Side-chain swaps in a minibinder for a viral capsid protein

The target is a capsid protein from the unclassified RNA viruses ShiM-2016.

Target sequence: MSTFSSLVIGSNTFIPTAPGYYSLSTRGFSDPRNQIKISGGKFNAKTGRVTAAVSRLWETDVTVAGLPVRSAAEVAIIMTLGRGITATNADVLLSDLNTLLDPARLDQILQGGF

Starting binder sequence: MSEEMKEDMLEDMLDAFREVMPSVDEGTPDGRRKVREARDIIRRNIEDFARNVPPDGALIVIIAYHN

Here is the predicted structure of the unmutated complex.
């Protein structure tokens, strides 16, 4: 069973459709997928670490050379947190990374910038 | 950090990756390639982490696919 009844992100609401899967609330059955998947944290006593992941899948139908094509972008964030890293600390790290990766900087990094 | 610990981290992170990327079908060559690529990315990040961050720190890896 999914932990969250819904996920509100900006103007979008994602509702649970299967364990850990959340789909855009306005999506129809045959529409391109627009979803979030959450892999809940799993503790490894051997390493003392919790590992979790989230993903965002965005599909669109586009026209290429007069033919319909389903294009997709999918991003996963995989996290492993050691002892003493709180949810607040993790949130700060993720927020910092989100702020870092504005479109212009992301373009520079993708071109090999560091 | 020991090689055993790095390998444990790799497997945990790769397992989480598989769980959140259901479009990656390891029954196909393309899906196997994507997992291989993800493993390489995660391993490189773990190596960098091991060199630069205390062993009880945080590592976040971002993997994206576009077609």
């Amino acid at each position: 069973m999914s932990t969250f009844s819904s996920l509100v992100i900006g103007s979008n609401t994602f509702i649970p459709t299967a364990p850990g899967y959340y789909s855009l609330s306005t999506r129809g059955f045959s529409d391109p997928r627009n979803q979030i998947k959450i892999s809940g944290g799993k503790f490894n006593a051997k390493t003392g670490r919790v590992t979790a992941a989230v993903s965002r899948l965005w599909e669109t139908d586009v026209t290429v050379a007069g033919l319909p094509v389903r294009s997709a972008a999918e991003v996963a964030i995989i996290m492993t947190l050691g002892r003493g890293i709180t949810a607040t600390n993790a949130d700060v790290l993720l927020s910092d990374l989100n702020t870092l990766l504005d479109p212009a900087r992301l373009d520079q990094i993708l071109q090999g910038g560091f | 950090m020991s090689e055993e610990m790095k390998e444990d981290m790799l497997e945990d992170m790769l397992d989480a990756f598989r769980e959140v990327m259901p479009s990656v079908d390891e029954g196909t060559p393309d899906g196997r390639r994507k997992v291989r690529e993800a493993r390489d990315i995660i391993r490189r990040n773990i190596e960098d982490f091991a060199r630069n961050v205390p062993p009880d720190g945080a590592l976040i890896v971002i993997i994206a696919y576009h077609n």

Every structure and binding outcome here is a computer prediction, not a measurement.

With A58E+I62D+I63V, the binder's predicted affinity for the target falls steeply, and no reliable pose emerges. All three sit in the binder's strand. A58 lies near the target's L81, I85 and L93, and I62 near its V75 and I77, so two acids probably land in greasy surroundings. Valine also shortens the side chain resting on target I78.

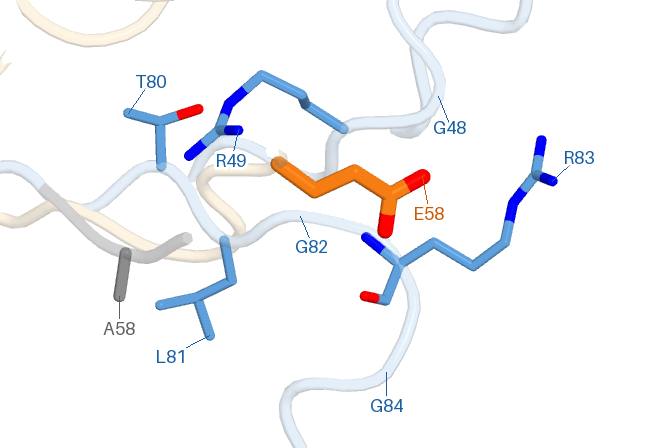
A58E laid onto the earlier pose near target R49, T80 and L81, with the old side chain gray, the new one orange and target residues blue. The close-ups each come from a single predicted structure, whose polar contacts are dashed; some don't hold up in repeat predictions, and the text doesn't count them.

Following D12G+L59Y, predicted binding is greatly reduced, leaving no trustworthy complex. D12, in the binder's first helix, hydrogen-bonds to target N44 and leans on T51; glycine gives up that side chain and tends to loosen helices. Tyrosine replaces a strand leucine that lies against target T80. Either could be responsible.

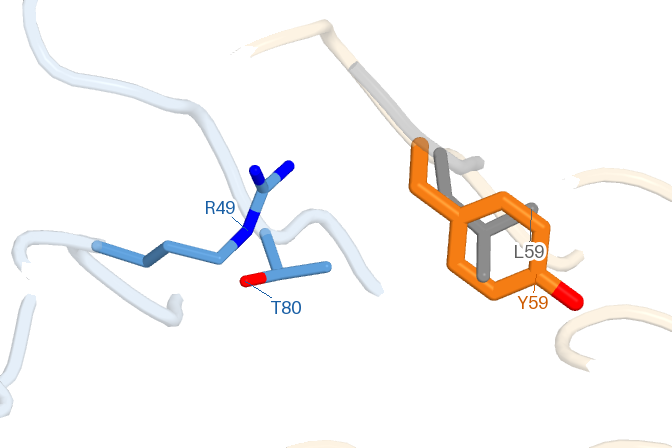
L59Y with target R49 and T80.

The A64Y+Y65M variant's predicted affinity appears about the same as that of the baseline, the best design so far. Binder position 64 trades contact with target V75 for A73, and N67 loses a hydrogen bond to target S71. Methionine keeps the backbone bond to target E74, which needs no particular side chain. The baseline stands.

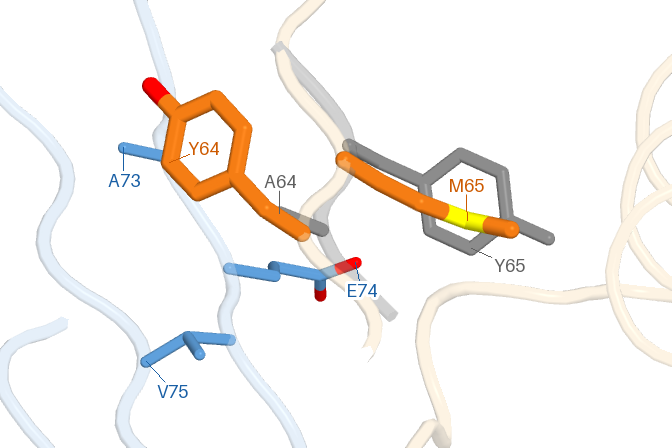
A64Y and Y65M with target A73, E74 and V75.

With L59G+I63Y, predicted affinity falls. Both strand positions keep their backbone hydrogen bonds but lose side-chain contact, with target T80 and I78 respectively. Binder G57 also loses its bond to target G82, and packing against target A76 and M79 thins. Strand pairing alone apparently cannot make up for lost packing.

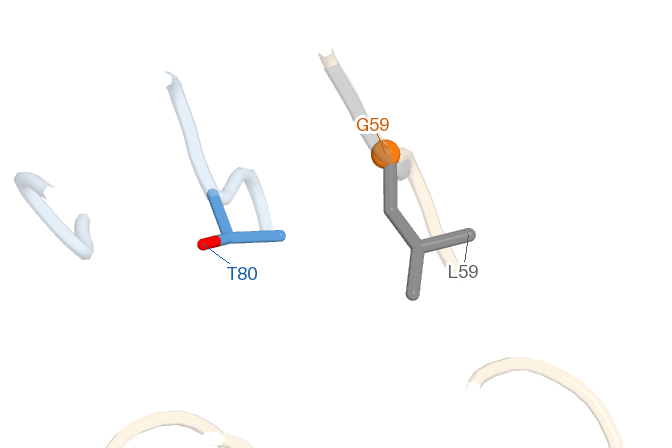
L59G with target T80.

Following M9F+L59Q, modelled binding is sharply reduced, with no dependable pose. Helix residue M9 lies along target R49, where a rigid ring may fit less easily than flexible methionine. Glutamine, meanwhile, puts a polar amide where leucine covered target T80.

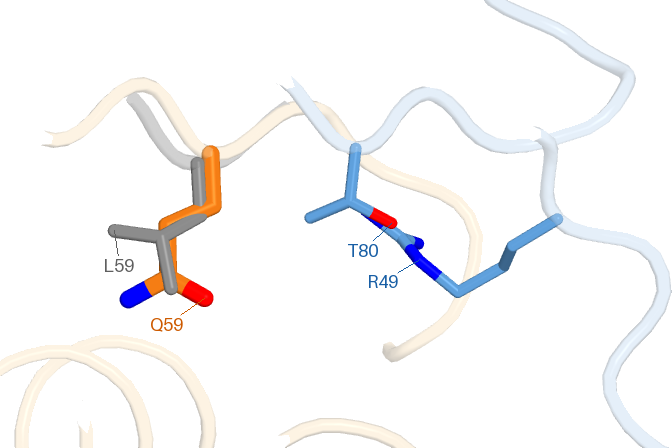
L59Q with target R49 and T80.

For D8Y+M21H+P22W, predicted affinity is far below the baseline's, and the binder cannot be placed reliably. Tyrosine removes the helix's salt bridge to target K46. In the loop after that helix, M21 had touched target E74 and A76, and P22 target Y21. Two rings might crowd this turn, though the swaps cannot be separated.

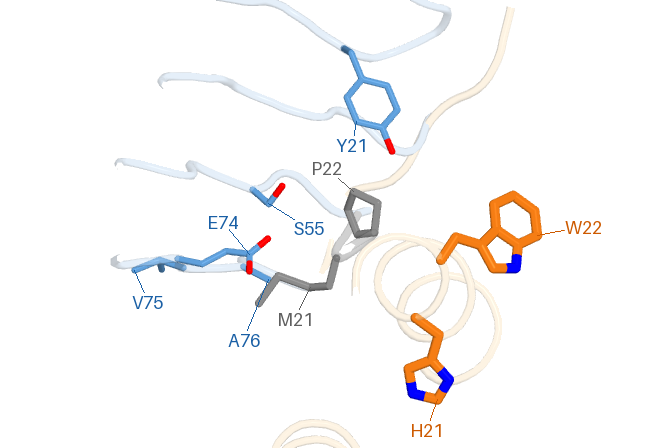
M21H and P22W laid onto the earlier pose near target Y21, S55, E74 and A76.

With M21P+L59F, predicted affinity plunges and no convincing complex forms. Proline constrains the loop and cannot reach as methionine does toward target E74 and A76. Phenylalanine keeps position 59 hydrophobic but changes its shape beside target T80, so greasiness may not be enough.

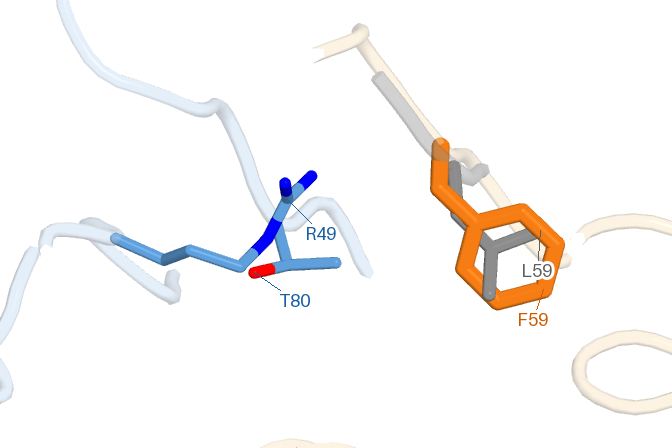
L59F with target R49 and T80.

Following V61W+I63T, predicted binding is reduced. Strand pairing survives, and tryptophan gains contact with target I78, but threonine lacks isoleucine's contact there and binder F17 loses its own. Binder P22 also leaves target Y21. The large ring may displace better-fitting neighbors, and a new salt bridge from binder E19 to target K37 does not compensate.

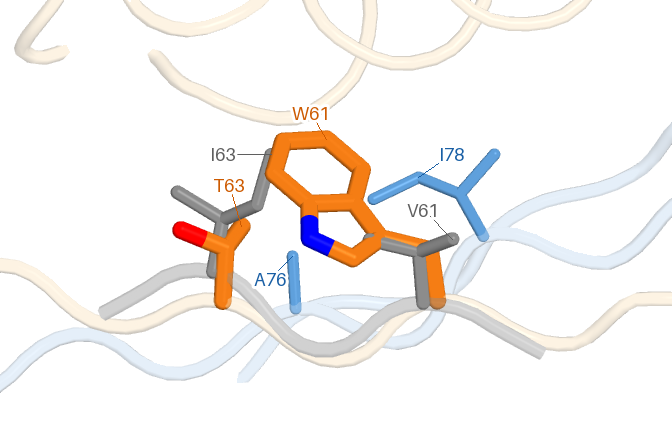
V61W and I63T with target A76 and I78.

The M9H+D56T variant seems, in the prediction, to have much lower affinity than the baseline, with no settled pose. Histidine replaces the methionine along target R49 with a shorter, more polar group. Loop residue D56 only grazes target R49, G82, R83 and I85, so its contacts explain little.

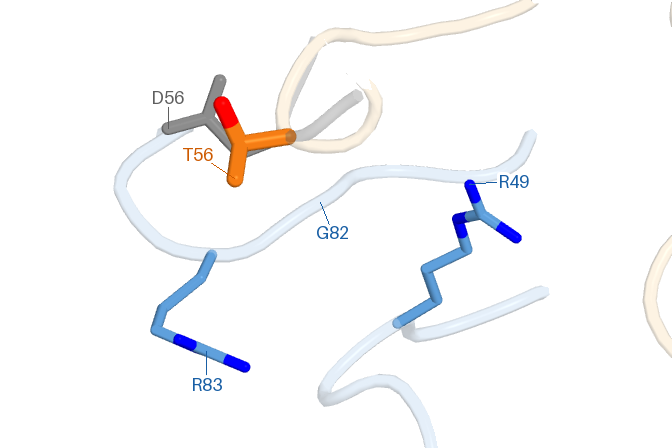
D56T with target R49, G82 and R83.

With F17M+E19G+D56K, computed affinity drops. Methionine still reaches target I78, and lysine remains peripheral. The clearest loss is at helix position 19, where glutamate hydrogen-bonded to target S39 and formed a salt bridge with K42. Glycine offers only a backbone bond to target K37, probably a poor exchange.

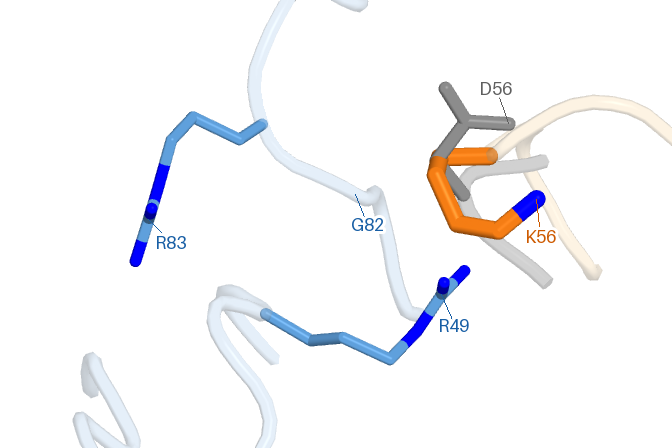
D56K with target R49, G82 and R83.

Following A16W+L59K, predicted binding is severely weakened and the pose becomes uncertain. A16 faces target S39, T51, A53 and I78 from the helix, making little contact. That need not mean there is room for tryptophan. Lysine also brings a positive charge near target R49.

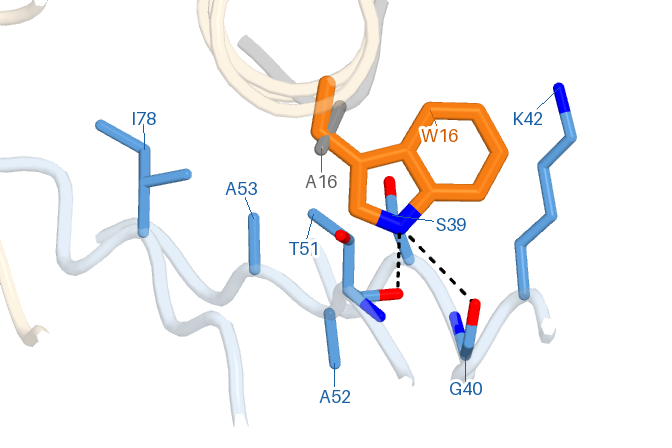
A16W with target S39, K42, T51, A53 and I78.

For M21E+A58R+I63L, expected affinity is much lower than the baseline's, without a credible pose. Glutamate puts negative charge beside target E74, arginine puts a long charged group near target I85 and L93, and leucine reshapes the contact with target I78. The charges are plausible culprits, but neither is tested alone.

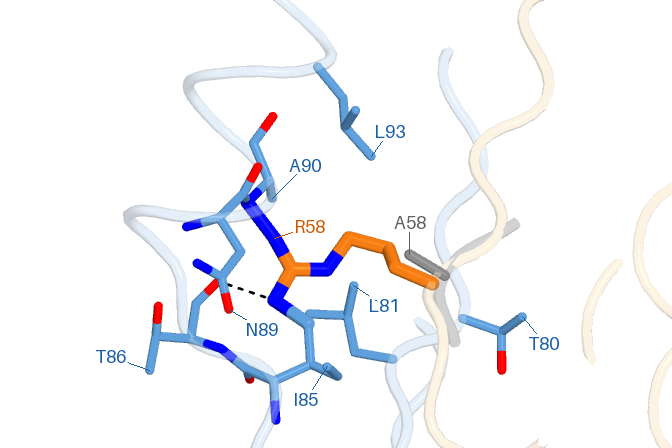
A58R with target L81, I85, A90 and L93.

With M5F+D8W, predicted affinity rises. Near the start of the helix, M5 only brushed target T47, whereas phenylalanine rests against both T47 and R49. Tryptophan gives up the salt bridge to target K46 but lies against K46 and T47, and binder D12 settles closer to target N44. Lysine and arginine have long hydrocarbon stems, and covering them may be worth more than an exposed ion pair. This pair enters the baseline.

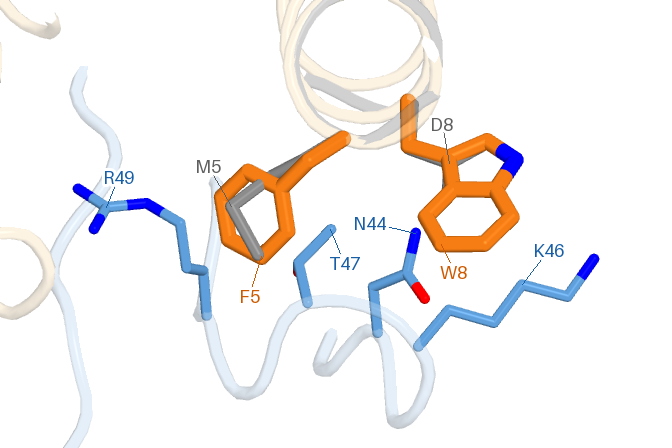
M5F and D8W with target N44, K46, T47 and R49.

Following S23D+V35F, predicted binding is enhanced. Loop residue 23 exchanges a hydrogen bond to target E74 for a salt bridge with target R33, although its charge now sits near E74's. Binder P22 gains contact with target K37. Position 35, in the second helix, has no lasting target contact before or after, so any contribution is probably indirect. Both swaps are kept.

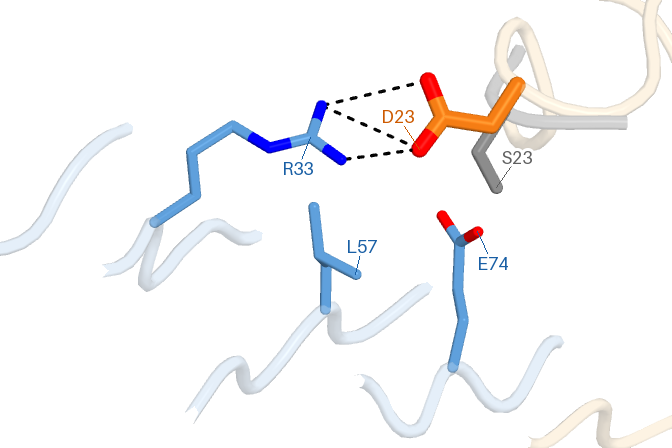
S23D with target R33, L57 and E74.

The A58V+L59Y variant's modelled affinity is far lower than the new baseline's. Valine extends alanine's contact with target I85 to L81 and L93, and tyrosine keeps both the backbone bond and the packing at target T80. However, binder F49 loses contact with target R49, and binder D23 approaches the like-charged target E59. The added bulk may shift the binder, but these contacts hardly explain so large a drop.

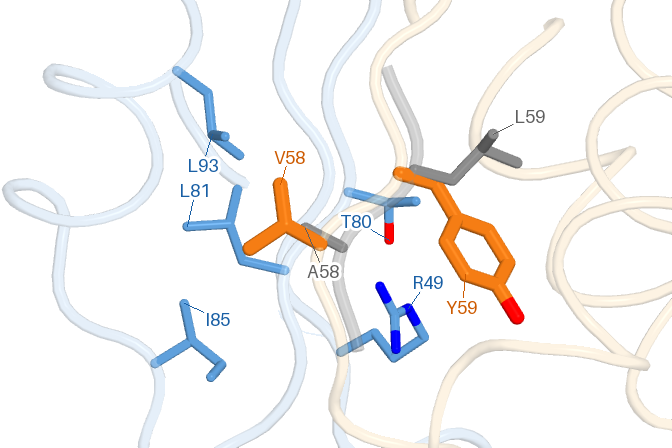
A58V and L59Y with target R49, T80, L81, I85 and L93.

With F17W+F49L, predicted affinity declines. Tryptophan still meets target I78, but leucine in the second helix scarcely reaches target R49. Binder M21 loses target A76 and binder G57 its bond to target G82. Fresh strand contacts with target I77 and E74 apparently do not offset this.

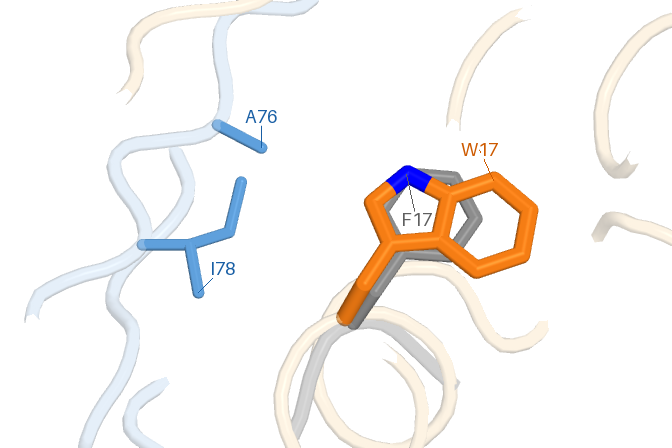
F17W with target A76 and I78.

Following F5L+I62V+Y65M, predicted binding is essentially unaltered. Leucine keeps target T47 but loses R49, valine stays as loosely engaged as isoleucine was, and methionine again preserves the backbone bond to target E74. Binder A64 slips off target V75. These positions seem fairly tolerant, and the baseline stays.

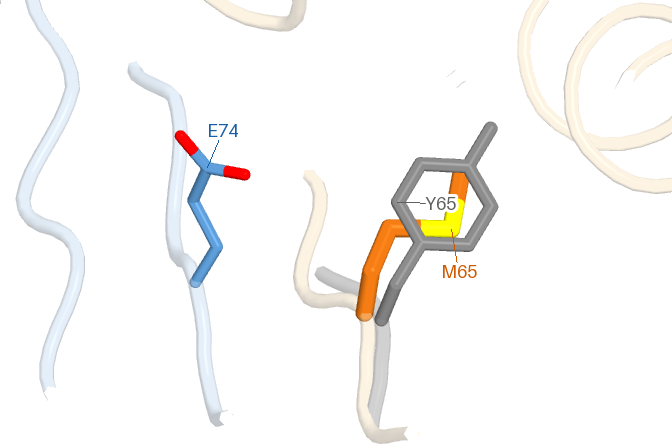
Y65M with target E74.

For F49W+L59T, computed affinity is lower than the baseline's. Tryptophan still lies against target R49, and threonine retains the backbone bond and contact with target T80. Apart from binder D23 nearing target E59, the contacts offer little explanation, though threonine does supply less hydrophobic surface than leucine.

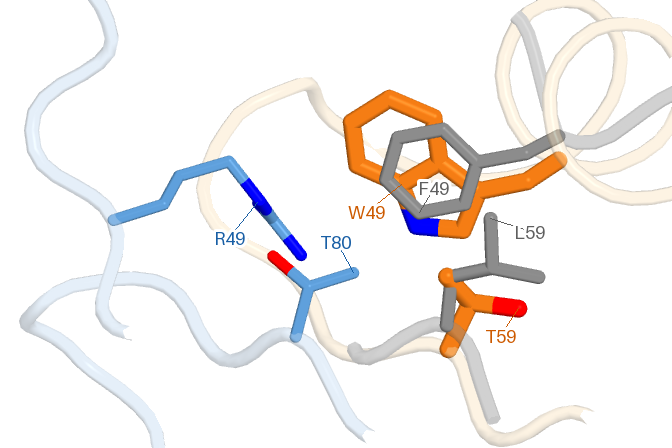
F49W and L59T with target R49 and T80.

With D56E+I60F+A64G, predicted affinity rises. On the strand, isoleucine touched target M79 and L94; phenylalanine keeps both and adds I77 and A90, spanning the target's sheet and helix. Glutamate remains peripheral, and glycine largely lets go of target V75, which binder M21 now reaches. Binder D23 nears target E59 here too, so that approach need not be costly. Filling the hydrophobic pocket is the likeliest source of the gain, though it is not isolated. All three swaps are kept.

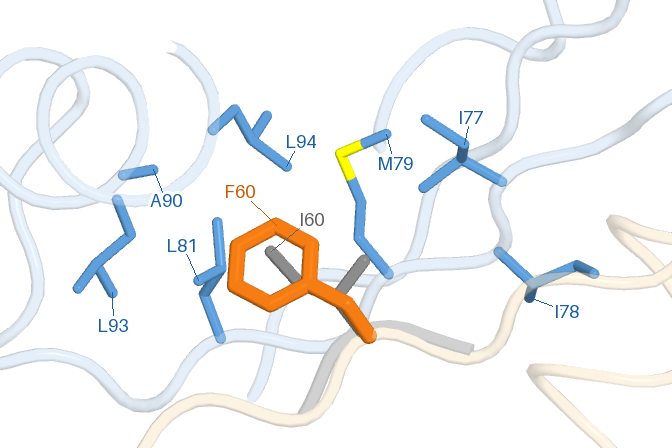
I60F with target I77, M79, A90 and L94.

This variant is the best overall, carrying M5F+D8W+S23D+V35F+D56E+I60F+A64G, and is predicted to bind far better than the start, with a confidently modelled interface.

Final binder sequence: MSEEFKEWMLEDMLDAFREVMPDVDEGTPDGRRKFREARDIIRRNIEDFARNVPPEGALFVIIGYHN

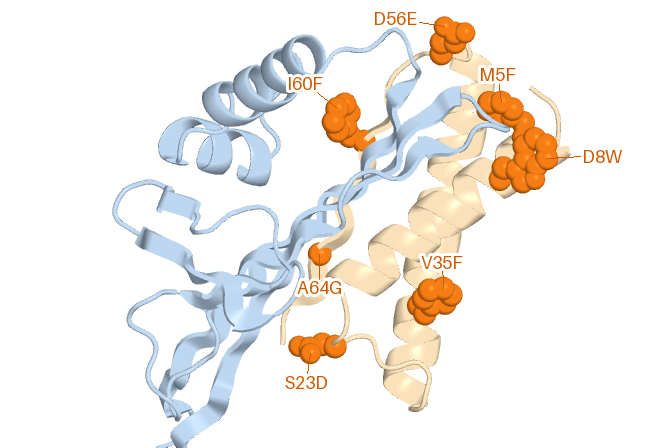
The final complex, with the target pale blue, the binder pale orange and the side chains that differ from the start as orange spheres.

The predictions favor a binder that pairs a strand with the target's sheet, through backbone bonds from positions 57, 59, 61, 63, 65 and 67 to the stretch from target G82 to A72. On that strand they favor alanine at 58, leucine at 59, compact hydrophobic residues at 61 and 63, and phenylalanine at 60 for the pocket formed by target I77, M79, A90 and L94. Positions 64 and 65 look forgiving.

Along the first helix, they favor large nonpolar side chains at 5 and 8 over target K46, T47 and R49, with binder M9 and F49 also covering R49. Binder M13 and F17 cover target I78, V20 nestles among target A53, V54 and S55, and M21 lies over target E74 to A76. Acids suit places with a polar partner: binder D12 with target N44, E19 with S39 and K42, and D23 with R33.

They disfavor charges at 21, 58 and 62, glycine at 12 or 19, and extra bulk at 16 or 61. Every variant replacing L59 also fares worse. Since swaps always come in groups, these warnings apply to combinations more firmly than to any single residue.